Mutational analysis of a nanobody modelled against a GCN5 family acetyltransferase

An aspartate in a surface loop marks the site on the target, a GCN5 family acetyltransferase, placing a negative charge near a tyrosine-rich strand. All structures and effects here come from comparing computed models, not from measurement.

Target sequence: MTSAYPLPVDFDKVGDYPARAGAGGGYVWDELLEYRVWMHPERGAPDECDGEDYYYPFATYEEAIEFCQSVEGAEEPLALVLQREHLDEPEPGVYRHVTEPRHAEWPVEFLSRPRRTPDTIPNFLADDAPKNRLEPVSEL

Starting nanobody sequence: QLQLVESGGGLVQAGGSMRLSCAASRNLNAFRMGWHRQAPGKQRELVAKILITGTYYADSVKGRFTISRDNTKNTVYLQMNSLKVEDTAVYYCAALSLRDPTYYWGQGTQVTVSS

This is the structural model for those sequences.
Amino acid sequence: MTSAYPLPVDFDKVGDYPARAGAGGGYVWDELLEYRVWMHPERGAPDECDGEDYYYPFATYEEAIEFCQSVEGAEEPLALVLQREHLDEPEPGVYRHVTEPRHAEWPVEFLSRPRRTPDTIPNFLADDAPKNRLEPVSEL
Amino acid sequence: QLQLVESGGGLVQAGGSMRLSCAASRNLNAFRMGWHRQAPGKQRELVAKILITGTYYADSVKGRFTISRDNTKNTVYLQMNSLKVEDTAVYYCAALSLRDPTYYWGQGTQVTVSS
């Protein structure tokens, strides 16, 4: 049975990506890079990093959620995604197409958003784009 | 802040075995550990790494190489069996912090597999 959740574009790089990533948002995604479970000593996780939060990377959502449920102090899994281009919302209802690549760290449910194609962002910005406007989640 | 020193390399005949060691200057609880290698004229490539879910290997070494760690000795190992001439390379120990994966590299140890 295959997972419904996307797999990493490069399994060999799981665990090797920089920790820094954009917050949620950007609307579209190009590739799944890894899944992450953040660990919080103040919530009962082991204090591995001098009281600071830290994370473990995973190749699959199934591994990440199983780990998260087996330990204390863990946050729900996040997805690290590559956004080669994304949709910025500098003010509510004002959208900007950004063409600089970035990594973003998303709640896993955001993977239901469109995988980017050349038309995805232009179609969202078109005057007759009714459905994409239902995703003005503040996380953009 | 983390220093890594590889040892155990040398000459070995094809089909033979060799064990590399990587001694760390501090305990490894806050790090993800791996081995990489670089053959002459080629780019450095992943050989093996340890994640919380288990061990991961490059396809070219799967079934022949085993990575392990001994936290009581602050040491990571690479057991290499059924060695082939194409395994000839400088082997590097690598560590990545759990908070911010900045690579720490050892100086490397030469492995030469002769036919």

Numbering is sequential along each chain rather than by an antibody scheme, and all mutations are in the binder. Initially, target Asp16 forms a salt bridge with binder Lys49 and a hydrogen bond with binder Tyr103. Binder Ile52 and Leu98, in the recognition loops CDR2 and CDR3, rest along the target strand spanning Tyr54 to Phe58. Each step is compared with the working design, the best so far.

Step 1. Per the model, binding after p.Pro101Gly moves upward, and the mutation is kept. The CDR3 proline lies against target Pro18 and Ala19, whereas glycine only grazes Ala19, and binder Arg32 and Leu98 also lose some packing. These losses do not explain the gain; a more flexible backbone may let the loop settle better.

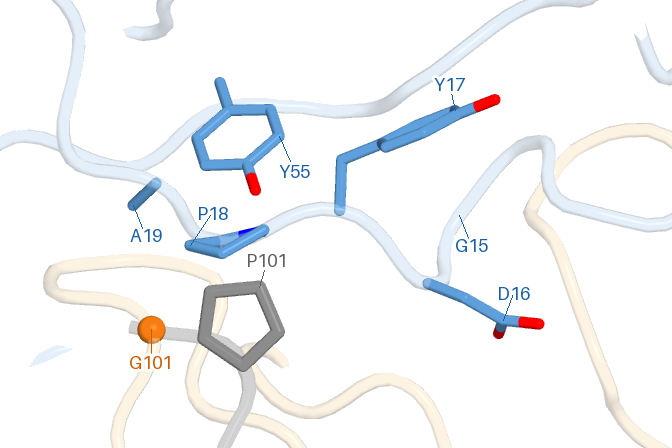
Binder p.Pro101Gly near target Gly15 to Ala19 and Tyr55, with the old side chain gray, the new orange and target residues blue. Dashes in these pictures mark polar contacts in a single prediction; the text goes by what most predictions agree on, which may be fewer bonds.

Step 2. The pair p.Arg26Tyr/p.Asp100Val greatly weakens predicted binding and is discarded. In CDR1, Arg26 forms a salt bridge with target Asp50, while tyrosine finds no stable partner. CDR3 position 100 brushes target Ala19 either way. Losing the charge pair may matter, but neither mutation is isolated.

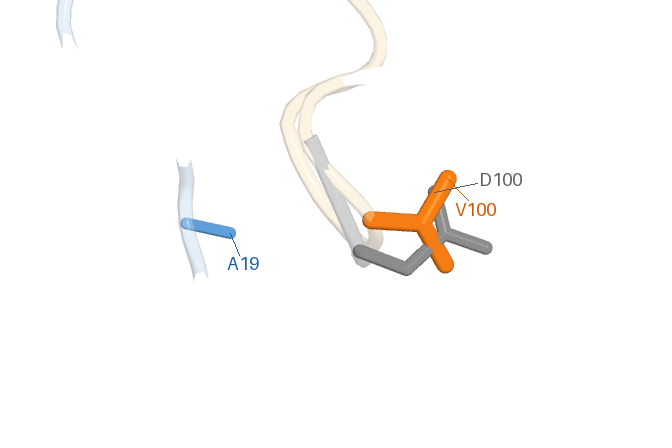
Binder p.Asp100Val beside target Ala19.

Step 3. In predicted binding, the p.Asn29Gly/p.Arg32Thr/p.Thr53Gly/p.Arg99Ser variant is impaired, and it is dropped. CDR1 exchanges a hydrogen bond to target Glu48 and a salt bridge to target Asp16 for hydrogen bonds to target Tyr56 and Gly15. Binder Gly53 scarcely reaches target Phe58 and Glu63, and position 99 shifts from target Cys49 and Glu52 to Tyr54. New packing elsewhere apparently cannot compensate for the shorter side chains.

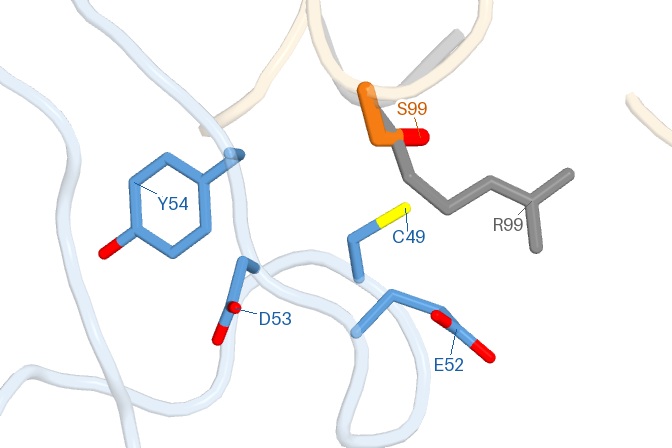
Binder p.Arg99Ser with target Cys49, Glu52, Asp53 and Tyr54.

Step 4. For p.Arg32Thr/p.Thr53Gly/p.Leu96Lys/p.Arg99Lys, the computed call on binding is about neutral, so the working design stands. Binder positions 32 and 53 again lose their salt bridge and packing, but Lys99 stays against target Cys49 and Glu52. In CDR3, Lys96 adds hydrogen bonds to the target backbone at Gly15, Asp16 and Tyr17, which a leucine side chain cannot make. Gains and losses may cancel.

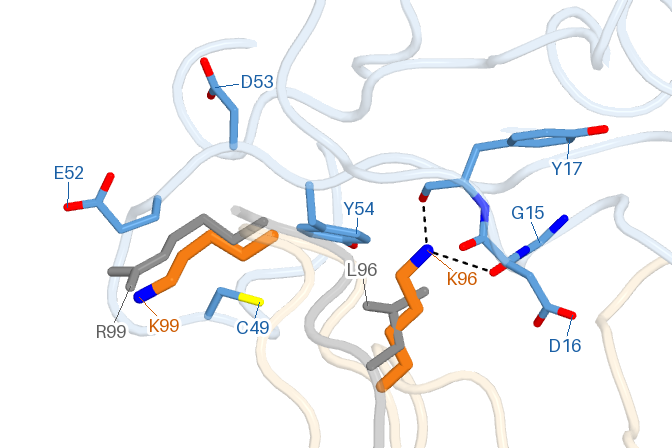
Binder p.Leu96Lys/p.Arg99Lys with target Gly15 to Tyr17, Cys49 and Glu52 to Tyr54.

Step 5. Modelled binding after p.Ala30Val/p.Thr53Gly/p.Arg99Lys/p.Tyr103Arg moves sharply downward, and the set is rejected. Val30 in CDR1 adds target Glu48 to alanine's partners, Cys49 and Tyr54, and Arg103 in CDR3 gains a salt bridge to target Asp16. Binder Lys99 preserves its packing, while Gly53 loosens. The contacts do not account for so large a decline.

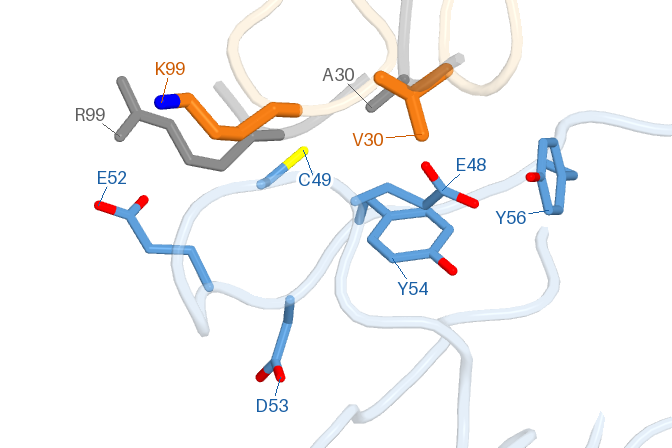
Binder p.Ala30Val/p.Arg99Lys near target Glu48, Cys49, Glu52 and Tyr54.

Step 6. On its own, p.Ala30Arg severely weakens predicted binding and is not kept. Alanine's methyl group fits against target Cys49 and Tyr54; with arginine, the nanobody cannot be placed reliably. The long side chain probably lacks room, despite the acidic residues nearby.

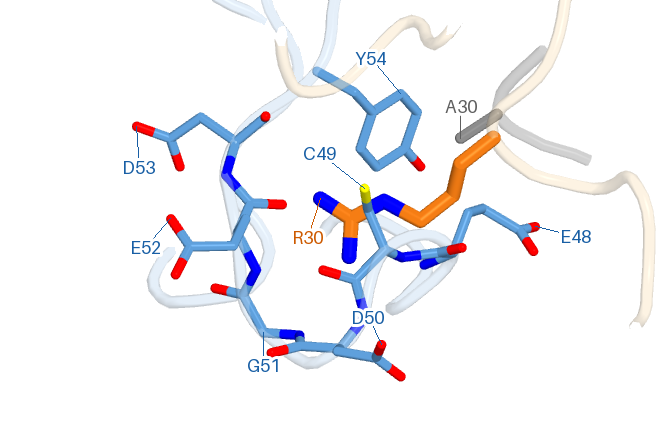
Binder p.Ala30Arg, laid onto the earlier design's pose, with target Glu48 to Tyr54.

Step 7. Binding-wise, the p.Arg26Ser/p.Asn27Gly/p.Arg99Met/p.Asp100Ile variant is predicted to be heavily impaired, and it is set aside. Beforehand, binder Arg26 pairs with target Asp50 and binder Arg99 lies along target Cys49 and Glu52, while the other two positions make only glancing contact. Afterward, the pose is uncertain. Removing positive charge beside an acidic loop is one possible cause.

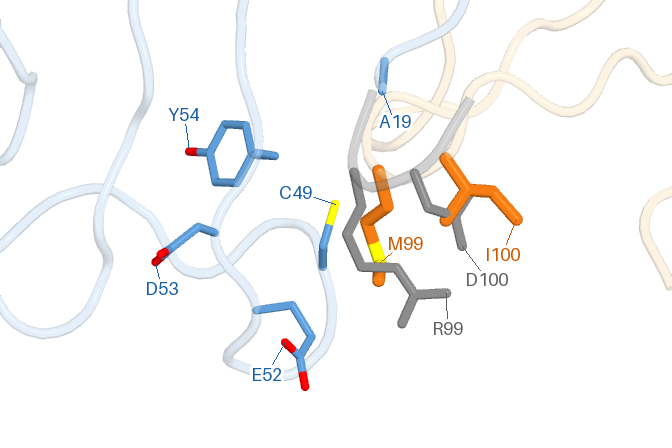
Binder p.Arg99Met/p.Asp100Ile with target Ala19, Cys49 and Glu52 to Tyr54.

Step 8. When p.Leu51His is evaluated for binding, the prediction is strongly unfavorable, so leucine stays. This CDR2 residue rests on target Val14, and the histidine variant has no dependable pose. A rigid, polar ring may suit that nonpolar contact poorly.

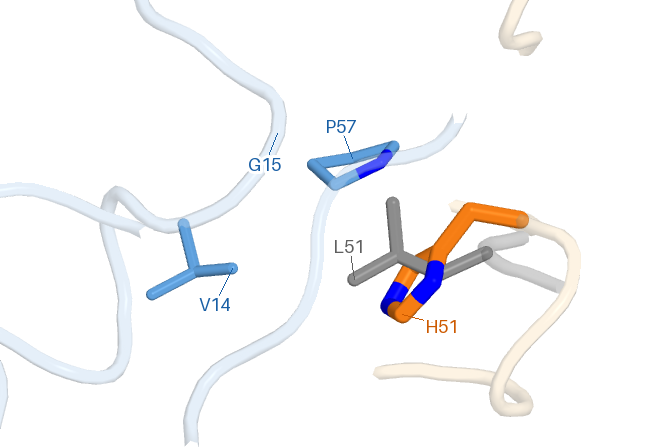
Binder p.Leu51His near target Val14, Gly15 and Pro57.

Step 9. Per the model, binding after p.Ala30Pro/p.Tyr103Arg moves upward, and both mutations join the working design. Binder Pro30 sits more lightly than alanine, skimming target Glu48 and Cys49, while binder Arg103 hydrogen-bonds to the backbone of target Asp16. Binder Arg32 gains a hydrogen bond to target Tyr55 and packing against Tyr55 and Pro57. Proline may help shape CDR1, although the credit cannot be divided.

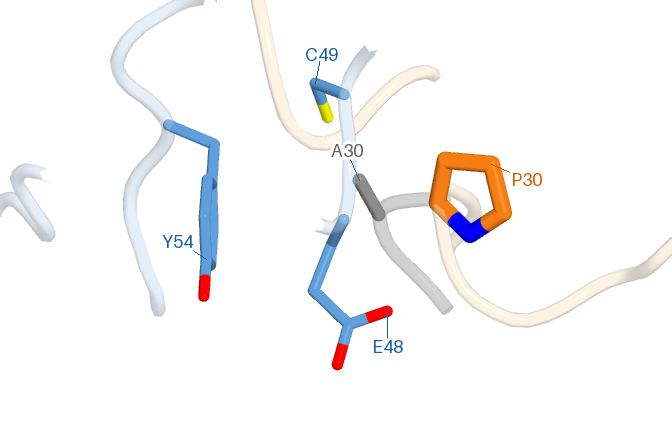
Binder p.Ala30Pro with target Glu48, Cys49 and Tyr54.

Step 10. The combination p.Pro30Val/p.Arg32Val weakens computed binding and is discarded. Binder Val30 contacts target Glu48, Cys49 and Tyr54 more fully than proline does. Binder Val32 still meets target Pro57 but cannot supply arginine's hydrogen bonds to target Gly15 and Tyr55. From this step alone, either mutation could be responsible.

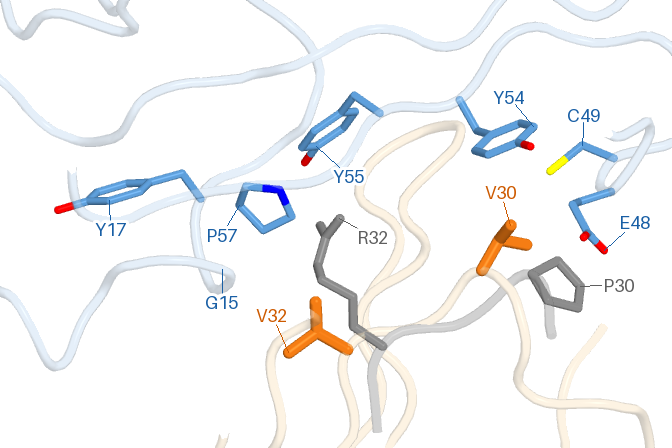
Binder p.Pro30Val/p.Arg32Val near target Gly15, Glu48, Cys49, Tyr54, Tyr55 and Pro57.

Step 11. In modelled binding, the single p.Pro30Val variant is greatly impaired, so proline remains. Valine lies closer against target Glu48 and Cys49 and binder Asn29 gains a hydrogen bond, but binder Leu98 loses its packing against target Tyr54. Loop shape may matter more here than local contact. The loss exceeds that in step 10, suggesting that p.Arg32Val is not the main cause there.

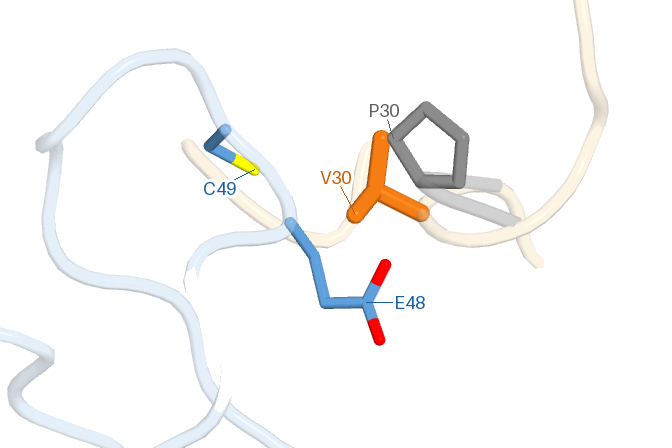
Binder p.Pro30Val beside target Glu48 and Cys49.

Step 12. For p.Lys49Phe/p.Leu51Tyr, the computed call on binding is highly unfavorable, and neither is kept. Binder Lys49 hydrogen-bonds to the target backbone at Asp12 and Val14 and pairs with Asp16, while binder Leu51 brushes the surface nearby. The variant cannot be positioned with confidence. Phenylalanine offers none of lysine's polar bonds, and tyrosine's bulk may also interfere.

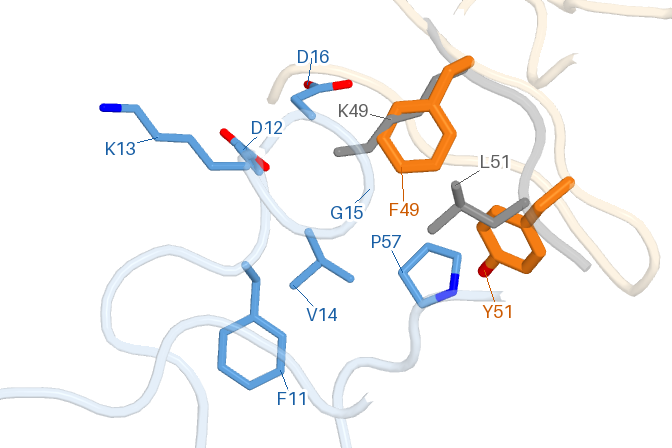
Binder p.Lys49Phe/p.Leu51Tyr, laid onto the earlier design's pose, with target Phe11 to Asp16 and Pro57.

Step 13. Predicted binding after p.Asn29Leu/p.Arg32Val/p.Leu96Lys/p.Arg103Pro moves steeply downward, and the set is dropped. Binder Leu29 settles against target Glu48, and binder Lys96 bonds to the target backbone at Asp16 and Tyr17. However, both arginines' hydrogen bonds vanish, and binder Leu98 again leaves target Tyr54. These losses may outweigh the gains, and proline could also distort CDR3.

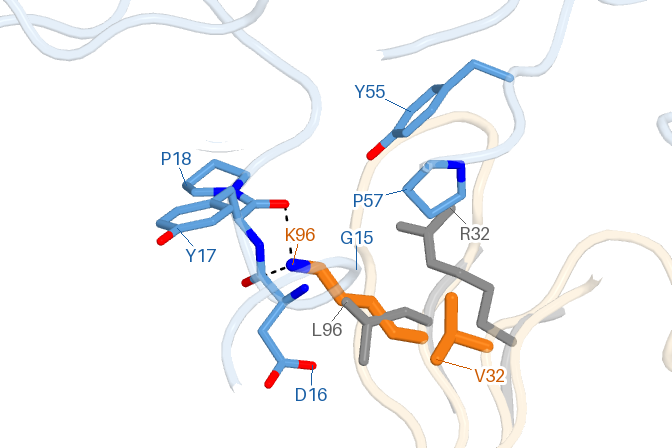
Binder p.Arg32Val/p.Leu96Lys with target Gly15 to Pro18, Tyr55 and Pro57.

Step 14. The pair p.Phe31Tyr/p.Arg32Thr greatly weakens modelled binding and is rejected. Neither ring at CDR1 position 31 makes lasting target contact. Binder Thr32 holds target Gly15 but loses Tyr55 and Pro57, and binder Leu98 loses target Tyr54. Threonine's short reach or an indirect effect of the added tyrosine hydroxyl could explain the result.

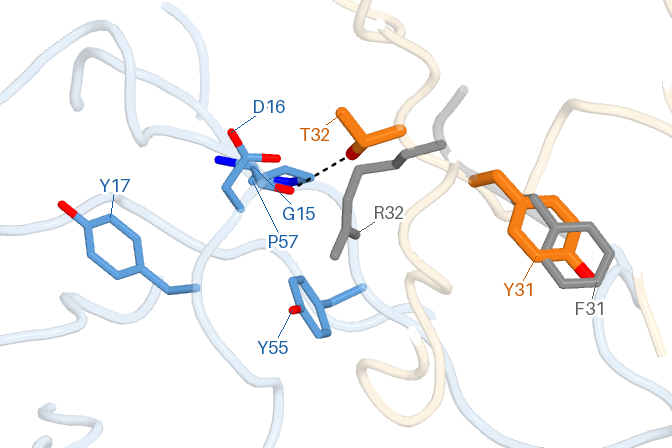
Binder p.Phe31Tyr/p.Arg32Thr near target Gly15 to Tyr17, Tyr55 and Pro57.

Step 15. Binding-wise, the p.Leu28Ile/p.Thr53Ser/p.Tyr56Leu/p.Leu96Gly variant is predicted to be improved, and it becomes the working design. Binder position 28 stays off the interface, and Ser53 retains target Phe58 but releases Glu63. Binder position 56 shifts its faint contact from target Glu63 to Phe11 and Asp12. Target Asp16 loses packing from binder position 96 and a backbone hydrogen bond from binder Arg103. The contacts leave this gain unexplained.

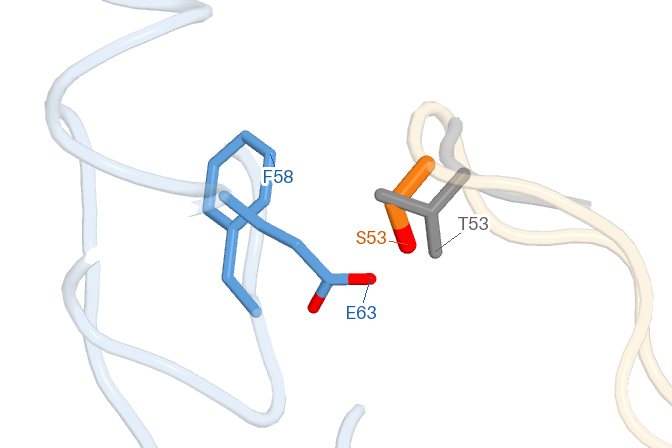
Binder p.Thr53Ser with target Phe58 and Glu63.

Step 16. When p.Asp100Val/p.Gly101Tyr is evaluated for binding, the prediction is strongly unfavorable, and both are discarded. Tyrosine presses against target Tyr17 and Pro18, which glycine only skims. However, the main-chain hydrogen bond between binder position 100 and target Ala19 disappears, as does binder Arg32's packing against target Tyr55. Added bulk may displace the CDR3 backbone.

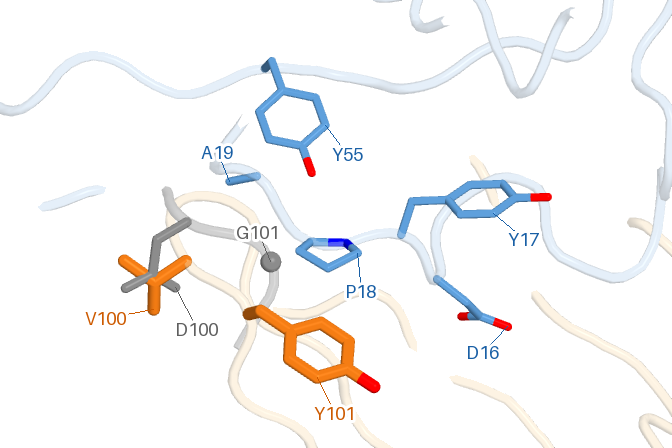
Binder p.Asp100Val/p.Gly101Tyr near target Asp16 to Ala19 and Tyr55.

Step 17. Per the model, binding after p.Leu98Tyr moves downward, so leucine stays. Both residues lie against target Tyr54 and Tyr56 and pair with the backbone of target Tyr55. Tyrosine also reaches target Pro57, but binder Arg32 loses its hold on target Tyr55 and Pro57. The larger ring seems to compete with that arginine for space.

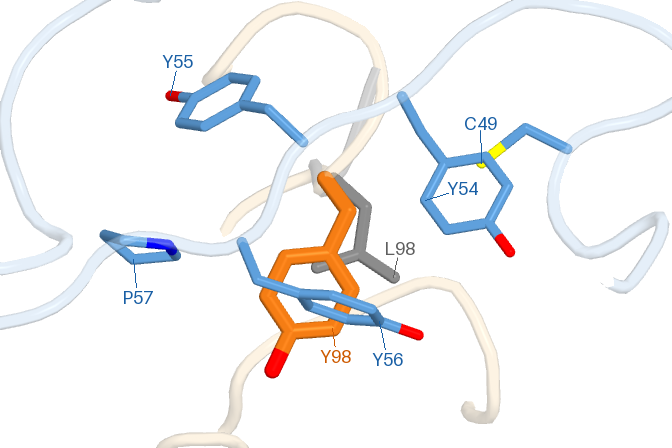
Binder p.Leu98Tyr with target Cys49 and Tyr54 to Pro57.

The best design overall comes from step 15 and carries p.Leu28Ile/p.Ala30Pro/p.Thr53Ser/p.Tyr56Leu/p.Leu96Gly/p.Pro101Gly/p.Tyr103Arg. Its predicted binding is far better than that of the starting nanobody, and its interface is modelled with confidence.

Final nanobody sequence: QLQLVESGGGLVQAGGSMRLSCAASRNINPFRMGWHRQAPGKQRELVAKILISGTLYADSVKGRFTISRDNTKNTVYLQMNSLKVEDTAVYYCAAGSLRDGTRYWGQGTQVTVSS

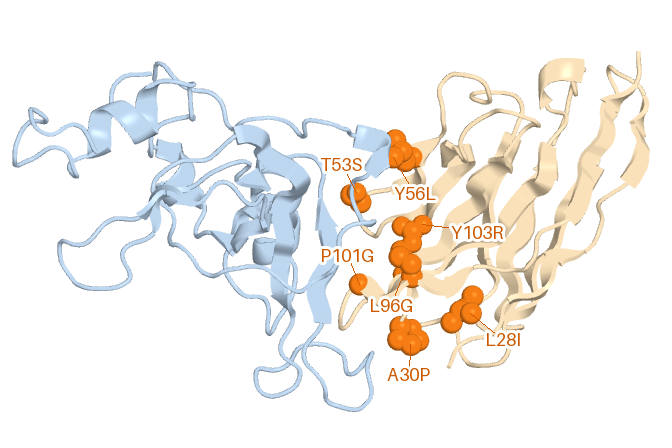
The whole final complex, with the target pale blue, the binder pale orange and side chains that differ from the start as orange spheres.

Around the target's Asp16 loop, the predictions favor long, positively charged hydrogen-bond donors. Binder Lys49 and Arg103 form salt bridges with that aspartate, and binder Arg32 spans from target Gly15 to Tyr55 and Pro57. Along the aromatic strand, the favored design uses aliphatic side chains: binder Leu98 against target Tyr54 and Tyr56, and the unvaried binder Ile52 against target Tyr56, Phe58 and nearby Phe67. At the edges, binder Leu46, Ser53 and Arg99 meet target Asp12, Phe58 and the Cys49 region, respectively. Main-chain hydrogen bonds join binder positions 98 and 100 to target Tyr55 and Ala19.

The predictions also favor compact residues in the binder's loops, notably proline at 30 and glycine at 101. Single mutations argue against valine or arginine at 30, histidine at 51 and tyrosine at 98, while combined mutations suggest caution in replacing binder Arg26, Lys49 or Asp100. Above all, the models disfavor added bulk that gains a local contact at the expense of a neighbor's.